Client: My target is a ThiamineS protein from Thermincola, possibly just one domain of it. Its sequence is: MTIGKVTVYFCPPLNSITKKEKLDIPVEENIKLIDLEEHLIKQFPALANLSIKHIYYVIGDKSVSNREFLINAGEKVKLLFPMYGG

My starting minibinder, 94 residues long, is: SDEEADEAAEEIPEAYRESLRDIAETAEDPERAIRKFQKLADEAFAYGVYNKTDKSDEEVVEELEREYGIELSDRNKRKLERLVSVFKRYLAAQ

Co-folded model of the target and the binder:
């Protein structure tokens, strides 16, 4: 039995908040974006100090805002704070 | 308030871009100066997220310089202090 993973990348300045460049989350088949978000806030409570509308999720080549979006095992998710840095 | 948060959010990219442009135009070694500035800016934002504190902008920058062993020119230190004030406004509005 093999459990897959979703890899989350924390783009600056988020990586300075989490103290990680990336995080692997074990996933059997998929995870909803809303559940991933809850997992990240639980693990990194400091992220809750930022406005949720200012954190963007990029999966593959596209920005995703649908909280019901299914992220498959093997996919990479970038977290961005695009107002930062210009 | 949502209005204050949105206004502060618009200020961050403006202040940050202005600082980087100035460093690129004035620093003797722009690539290195920009890397130092960006590193401390990242850590200053993270510091504000964890520490909604009464420390002055100058104190925050000086502590980060010591912690990370990075010295900014007086010019760039003042720019970072200004950026820290913008970060604080954004974070306080959350």
């Amino acid at each position: 039995m093999t459990i897959g993973k979703v890899t989350v990348y924390f783009c600056p300045p988020l990586n300075s908040i989490t103290k990680k460049e990336k995080l692997d989350i074990p996933v059997e088949e998929n995870i909803k974006l809303i559940d991933l978000e809850e997992h990240l806030i639980k693990q990194f409570p400091a992220l809750a100090n930022l406005s949720i509308k200012h954190i963007y999720y990029v999966i593959g080549d596209k920005s995703v805002s649908n909280r019901e979006f299914l992220i498959n095992a093997g996919e990479k998710v970038k977290l961005l704070f695009p107002m930062y840095g210009g | 308030s949502d209005e204050e948060a949105d206004e502060a959010a618009e200020e961050i990219p403006e202040a940050y871009r202005e600082s980087l442009r100035d460093i690129a135009e004035t620093a003797e070694d722009p690539e290195r100066a920009i890397r130092k500035f960006q590193k401390l800016a990242d850590e200053a934002f993270a510091y504000g997220v964890y520490n909604k504190t009464d420390k002055s902008d100058e104190e925050v920058v000086e502590e980060l310089e010591r912690e990370y062993g990075i010295e900014l020119s007086d010019r760039n230190k003042r720019k970072l202090e200004r950026l820290v004030s913008v970060f604080k406004r954004y974070l306080a509005a959350q």

Where does it sit?

Consultant: Three binder helices meet a site made of the target's short helices, loops and C-terminal tail. All the structures and binding effects here are a model's predictions, presumably reasonable guesses, and none is measured. Each mutant is compared with the parent, the best design so far.

Client: Would p.Ala46Arg with p.Leu91Val likely compromise the binder's hold?

Consultant: Yes, the predicted hold is far weaker, with no reliable pose. In the parent, binder Ala46 nestles against target Ser16 and Ile17, while Leu91 only grazes the target. Arginine may be too bulky there, though either change could be responsible.

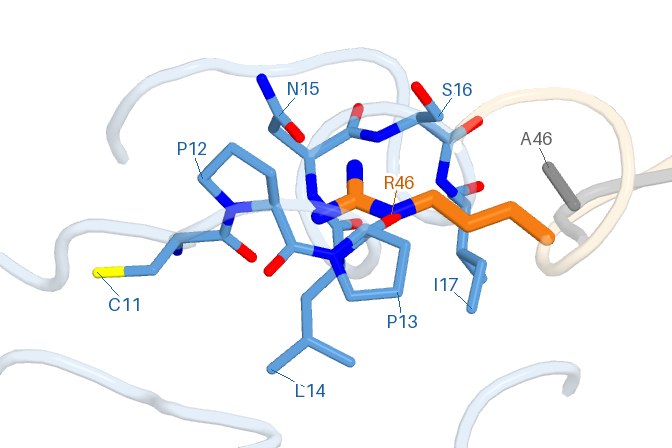
p.Ala46Arg overlaid on the parent's pose near target Ser16 and Ile17, with old side chains gray, new ones orange and target residues blue. Only one of the repeated predictions is pictured each time, with dashes for its possible hydrogen bonds; only those that persist from model to model count as bonds in the text.

Client: Does p.Lys52Asn make this a better binder?

Consultant: No, a far worse one in the prediction, and it has no settled placement. Binder Lys52, in a loop, makes no steady target contact, so the contacts don't explain this.

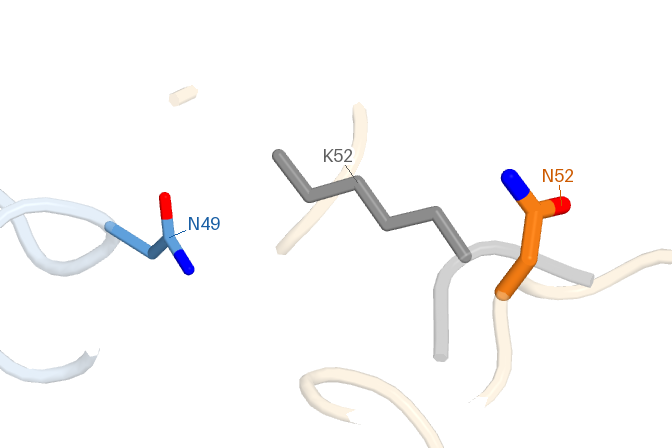
p.Lys52Asn overlaid on the parent's pose near target Asn49.

Client: Would p.Ala9Phe disrupt binding?

Consultant: No, it enhances predicted binding. Alanine in the binder's first helix touches target Met83; phenylalanine reaches His54, Phe81 and Pro82, plausibly covering a patch of rings that a methyl group cannot. Binder Phe45 and Phe87 pick up Met83, though some tail contacts go. This becomes the parent.

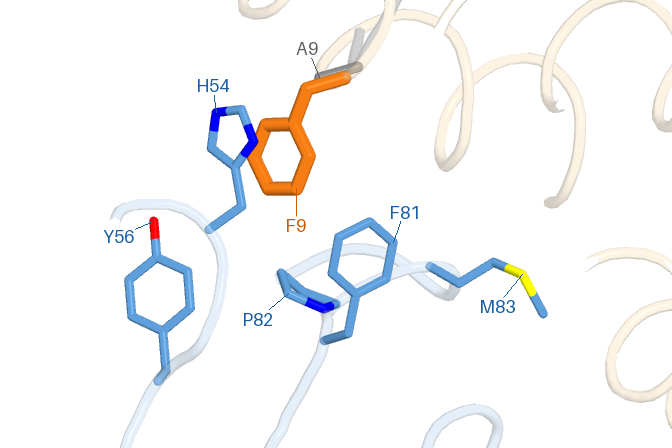
p.Ala9Phe with target His54, Phe81, Pro82 and Met83.

Client: Does binding get worse or better with p.Asp6Glu and p.Phe9Tyr?

Consultant: Most likely neither. Like aspartate, binder Glu6 forms a salt bridge with target Lys53 and a hydrogen bond with His54. Tyr9 keeps target His54 and Phe81 but loses Pro82. The essential chemistry seems preserved, and the parent stays.

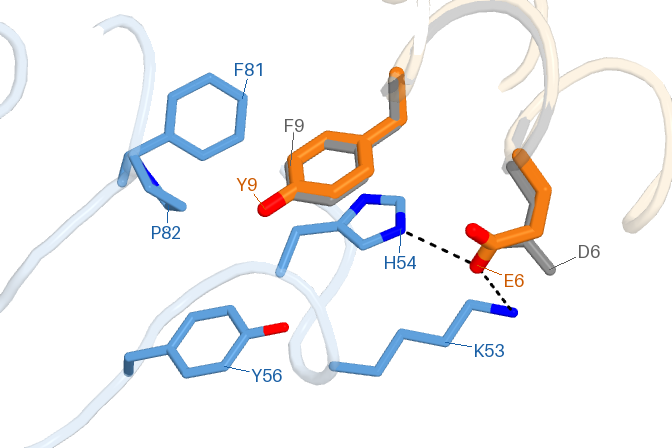
p.Asp6Glu and p.Phe9Tyr with target Lys53, His54, Phe81 and Pro82.

Client: What happens to affinity with p.Ala46Lys and p.Phe87His?

Consultant: Predicted affinity falls steeply, and no dependable pose emerges. Lysine puts a long, charged chain where alanine meets target Ser16 and Ile17. Histidine makes the fourth helix's contact with target Met83 more polar. Either could hurt.

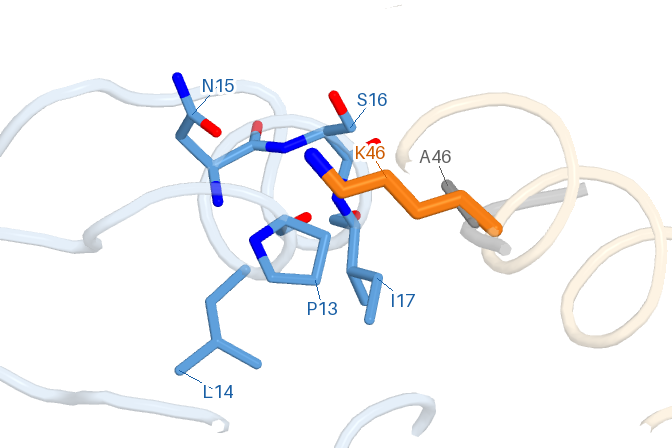
p.Ala46Lys overlaid on the parent's pose near target Ser16 and Ile17.

Client: Would p.Asp2Ile with p.Ala5Ser loosen the hold?

Consultant: Unlikely; it would probably tighten. Binder position 2 only brushes target Lys53, before and after. Ala5 grazes target His54, and serine adds faint contact with Ser51 and Lys53. That hardly explains the gain, but both changes carry forward.

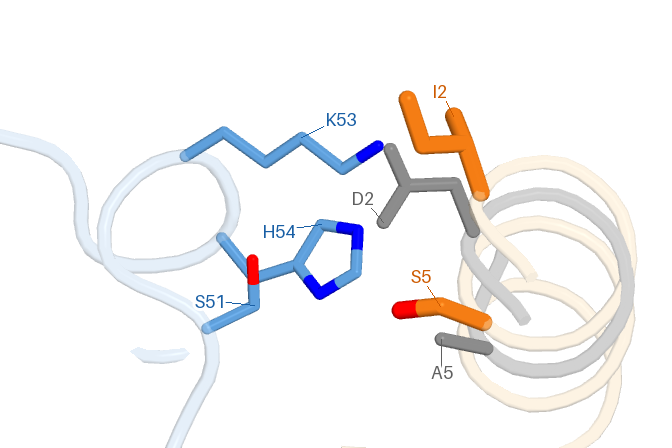
p.Asp2Ile and p.Ala5Ser with target Ser51, Lys53 and His54.

Client: Does p.Ile12Lys improve the binder?

Consultant: No, it is predicted to be much worse, with no trustworthy pose. Binder Ile12 rests against target Phe81 and Met83, and a charge presumably suits that greasy surface poorly.

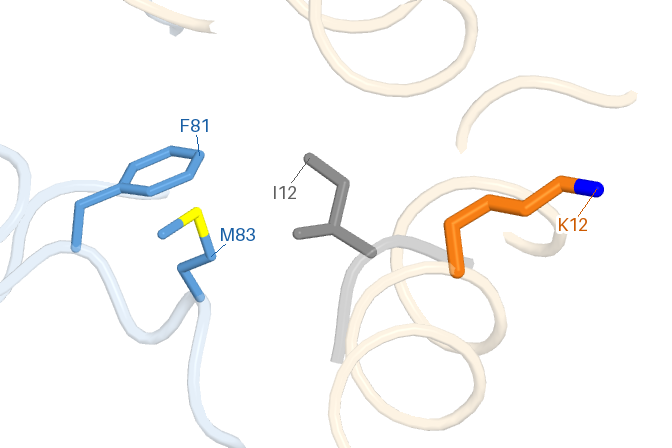
p.Ile12Lys overlaid on the parent's pose near target Phe81 and Met83.

Client: Would p.Ala46Val with p.Val49His disrupt binding?

Consultant: Yes, modelled binding is badly disrupted and the placement becomes uncertain. In the parent, binder Val49 lies against target Ile17, Ala46 and Asn49, with a backbone hydrogen bond to that asparagine. Histidine is larger and more polar, while a branched valine at binder position 46 may crowd target Ser16 and Ile17. Their effects can't be separated.

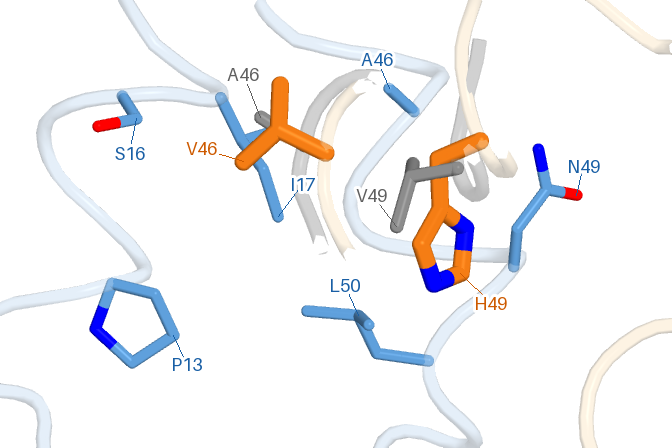
p.Ala46Val and p.Val49His with target Ser16, Ile17, Ala46 and Asn49.

Client: Is binding worse or better with p.Phe45Ile and p.Ala46Gly?

Consultant: Far worse, most likely, with no convincing pose. The parent's Phe45, in the second helix, spans target Pro13, Ile17, Leu50, Phe81 and Met83. Isoleucine probably cannot fill that hollow, and glycine both removes the neighboring methyl contact and may loosen the helix.

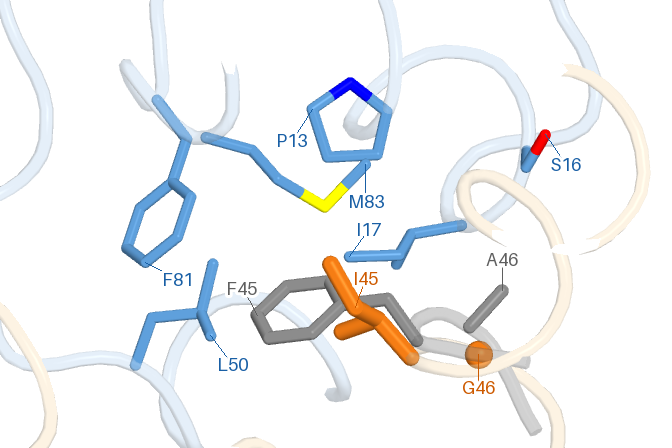
p.Phe45Ile and p.Ala46Gly overlaid on the parent's pose near target Pro13, Ile17, Leu50 and Phe81.

Client: What happens to affinity when p.Pro13Gln is introduced?

Consultant: Predicted affinity rises. The binder's proline touches only target Gly85. Glutamine keeps that, adds Tyr84 and hydrogen-bonds to the backbone of Pro82, which proline's side chain cannot do. Binder Arg17 and Leu20 also settle against Tyr84, suggesting a better grip on the tail. This is the new parent.

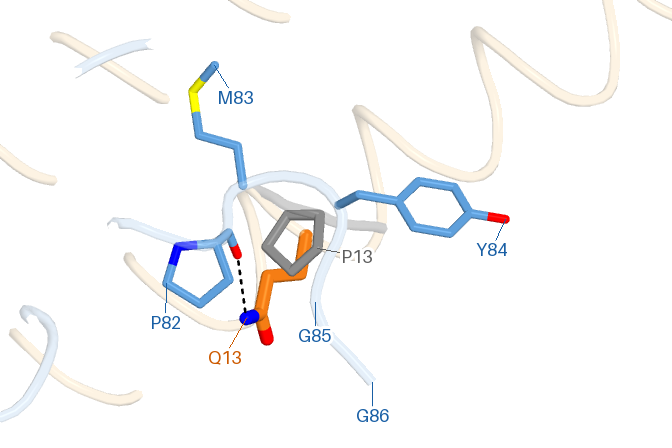
p.Pro13Gln with target Pro82, Tyr84 and Gly85.

Client: Would p.Glu43Asn compromise the hold?

Consultant: Yes, probably severely. Binder Glu43 hydrogen-bonds to target Ser16, whereas asparagine finds no steady partner and the binder sits differently. The shorter, neutral side chain may fail to anchor this edge.

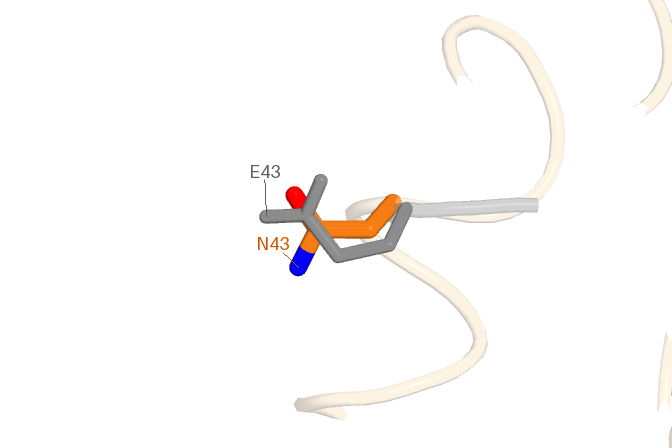
p.Glu43Asn with the old binder overlaid on the new pose, and no target residue near enough to draw.

Client: Do p.Tyr16His and p.Leu91Ile make a better binder?

Consultant: No, a worse one by prediction. Binder Tyr16 covers target Met83 and Tyr84; the smaller histidine keeps only Tyr84. Binder Arg17 and Leu20 lose Tyr84, although Asp42 gains hydrogen bonds to it. Position 91 loses its faint contact. Poorer tail packing is a plausible cause, but neither change is isolated.

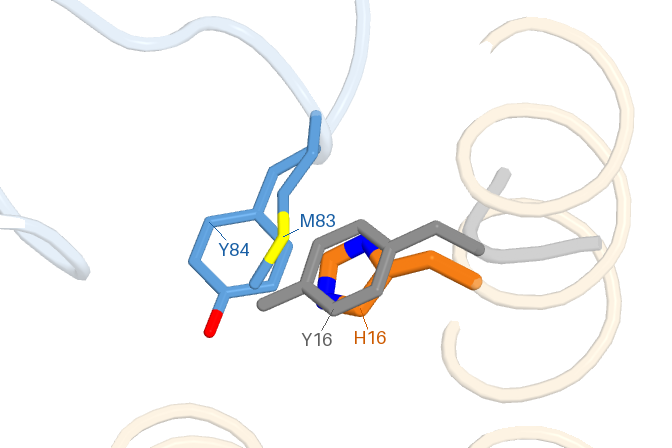
p.Tyr16His with target Met83 and Tyr84.

Client: Would p.Asp42Arg disrupt binding?

Consultant: Yes, predicted binding weakens. Binder Asp42 touches target Pro13, and arginine adds Pro12. However, binder Arg17 loses both its packing and its backbone hydrogen bond with target Tyr84. That disturbance may outweigh the added contacts.

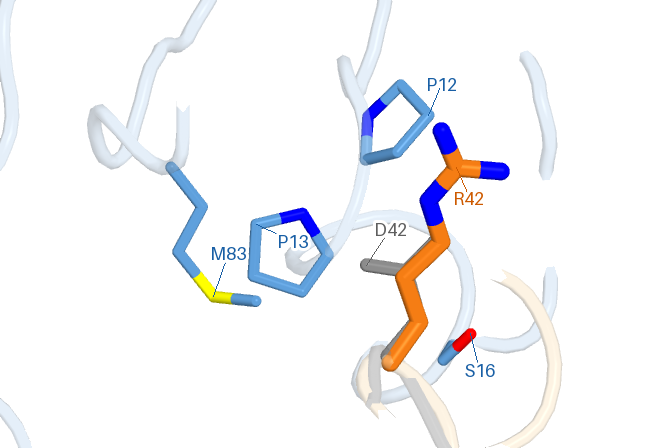
p.Asp42Arg with target Pro12 and Pro13.

Client: Does binding get worse or better with p.Ile2Ser and p.Tyr50Leu?

Consultant: Better, most likely. Binder Ser2 hydrogen-bonds to target Lys53, which isoleucine merely brushes. Binder Leu50 still packs against target Ile17, giving up tyrosine's hydrogen bond to that backbone and its contact with target Ala46. The serine's bonds may explain the gain, but the changes come together, and both are kept.

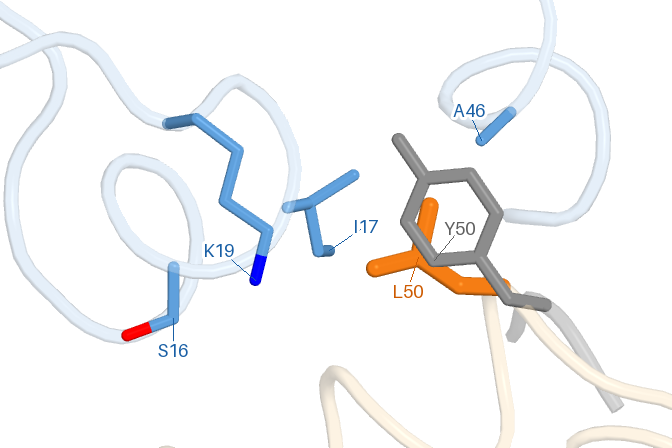
p.Tyr50Leu with target Ile17 and Ala46.

Client: What happens to affinity with p.Phe9Thr and p.Ala41Ser?

Consultant: Computed affinity drops sharply. Binder Thr9 keeps target His54 but loses Phe81 and Pro82, and binder Gln13 and Arg17 let go of target Tyr84. Position 41 skims target Met83 either way. Losing the ring is the likelier cause, consistent with phenylalanine outdoing alanine.

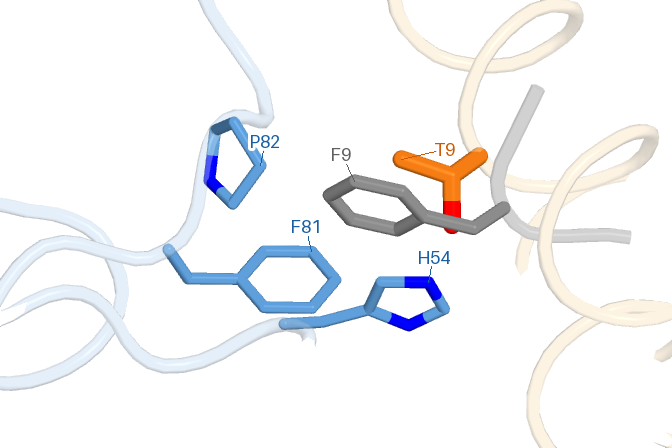
p.Phe9Thr with target His54, Phe81 and Pro82.

Client: Would p.Ile12Trp with p.Tyr16Val compromise the hold?

Consultant: Yes, the predicted hold is much weaker. Binder Trp12 adds target Phe81 to isoleucine's Met83 contact, and Val16 still touches target Met83 and Tyr84. The contacts don't explain the loss, though tryptophan might crowd the site or valine cover it less well.

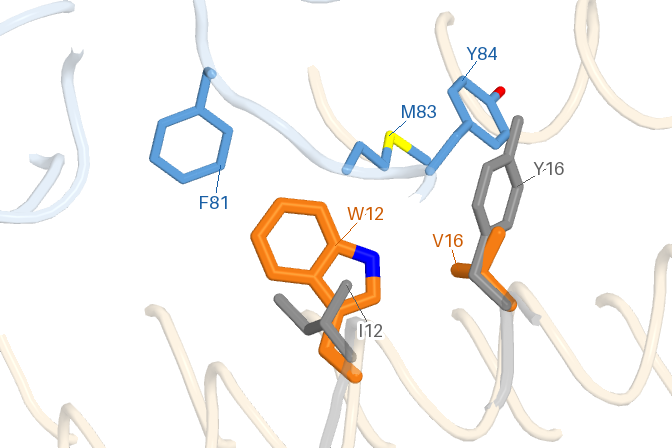
p.Ile12Trp and p.Tyr16Val with target Phe81, Met83 and Tyr84.

Client: Which design comes out best?

Consultant: The one carrying p.Asp2Ser, p.Ala5Ser, p.Ala9Phe, p.Pro13Gln and p.Tyr50Leu. It is predicted to bind far better than the start, with a confidently modelled interface. Its sequence is: SSEESDEAFEEIQEAYRESLRDIAETAEDPERAIRKFQKLADEAFAYGVLNKTDKSDEEVVEELEREYGIELSDRNKRKLERLVSVFKRYLAAQ

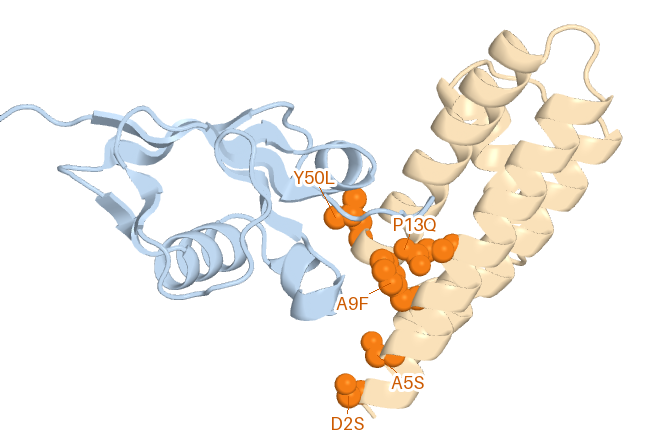
The final complex, target pale blue and binder pale orange, with side chains that differ from the start as orange spheres.

Client: So what does this target want from a binder?

Consultant: The predictions favor a hydrophobic center: binder Phe45 amid target Pro13, Ile17, Leu50, Phe81 and Met83, an aromatic ring at binder position 9 against target His54 and Phe81, and Ile12 on Met83. Binder Ala46 and Val49 fit against target Ile17. Every replacement of that alanine fares badly, though always alongside another change.

At the target's tail, they favor binder Gln13 and Arg17 hydrogen-bonding to the backbone, with Tyr16 and Leu20 against target Tyr84. At the edges, they favor an acid at binder position 6 for target Lys53, perhaps helped by Ser2, and binder Glu43 for target Ser16.

They argue against lysine at binder position 12, arginine at 42, asparagine at 43 or 52, and probably smaller side chains in place of the rings at 9, 16 and 45.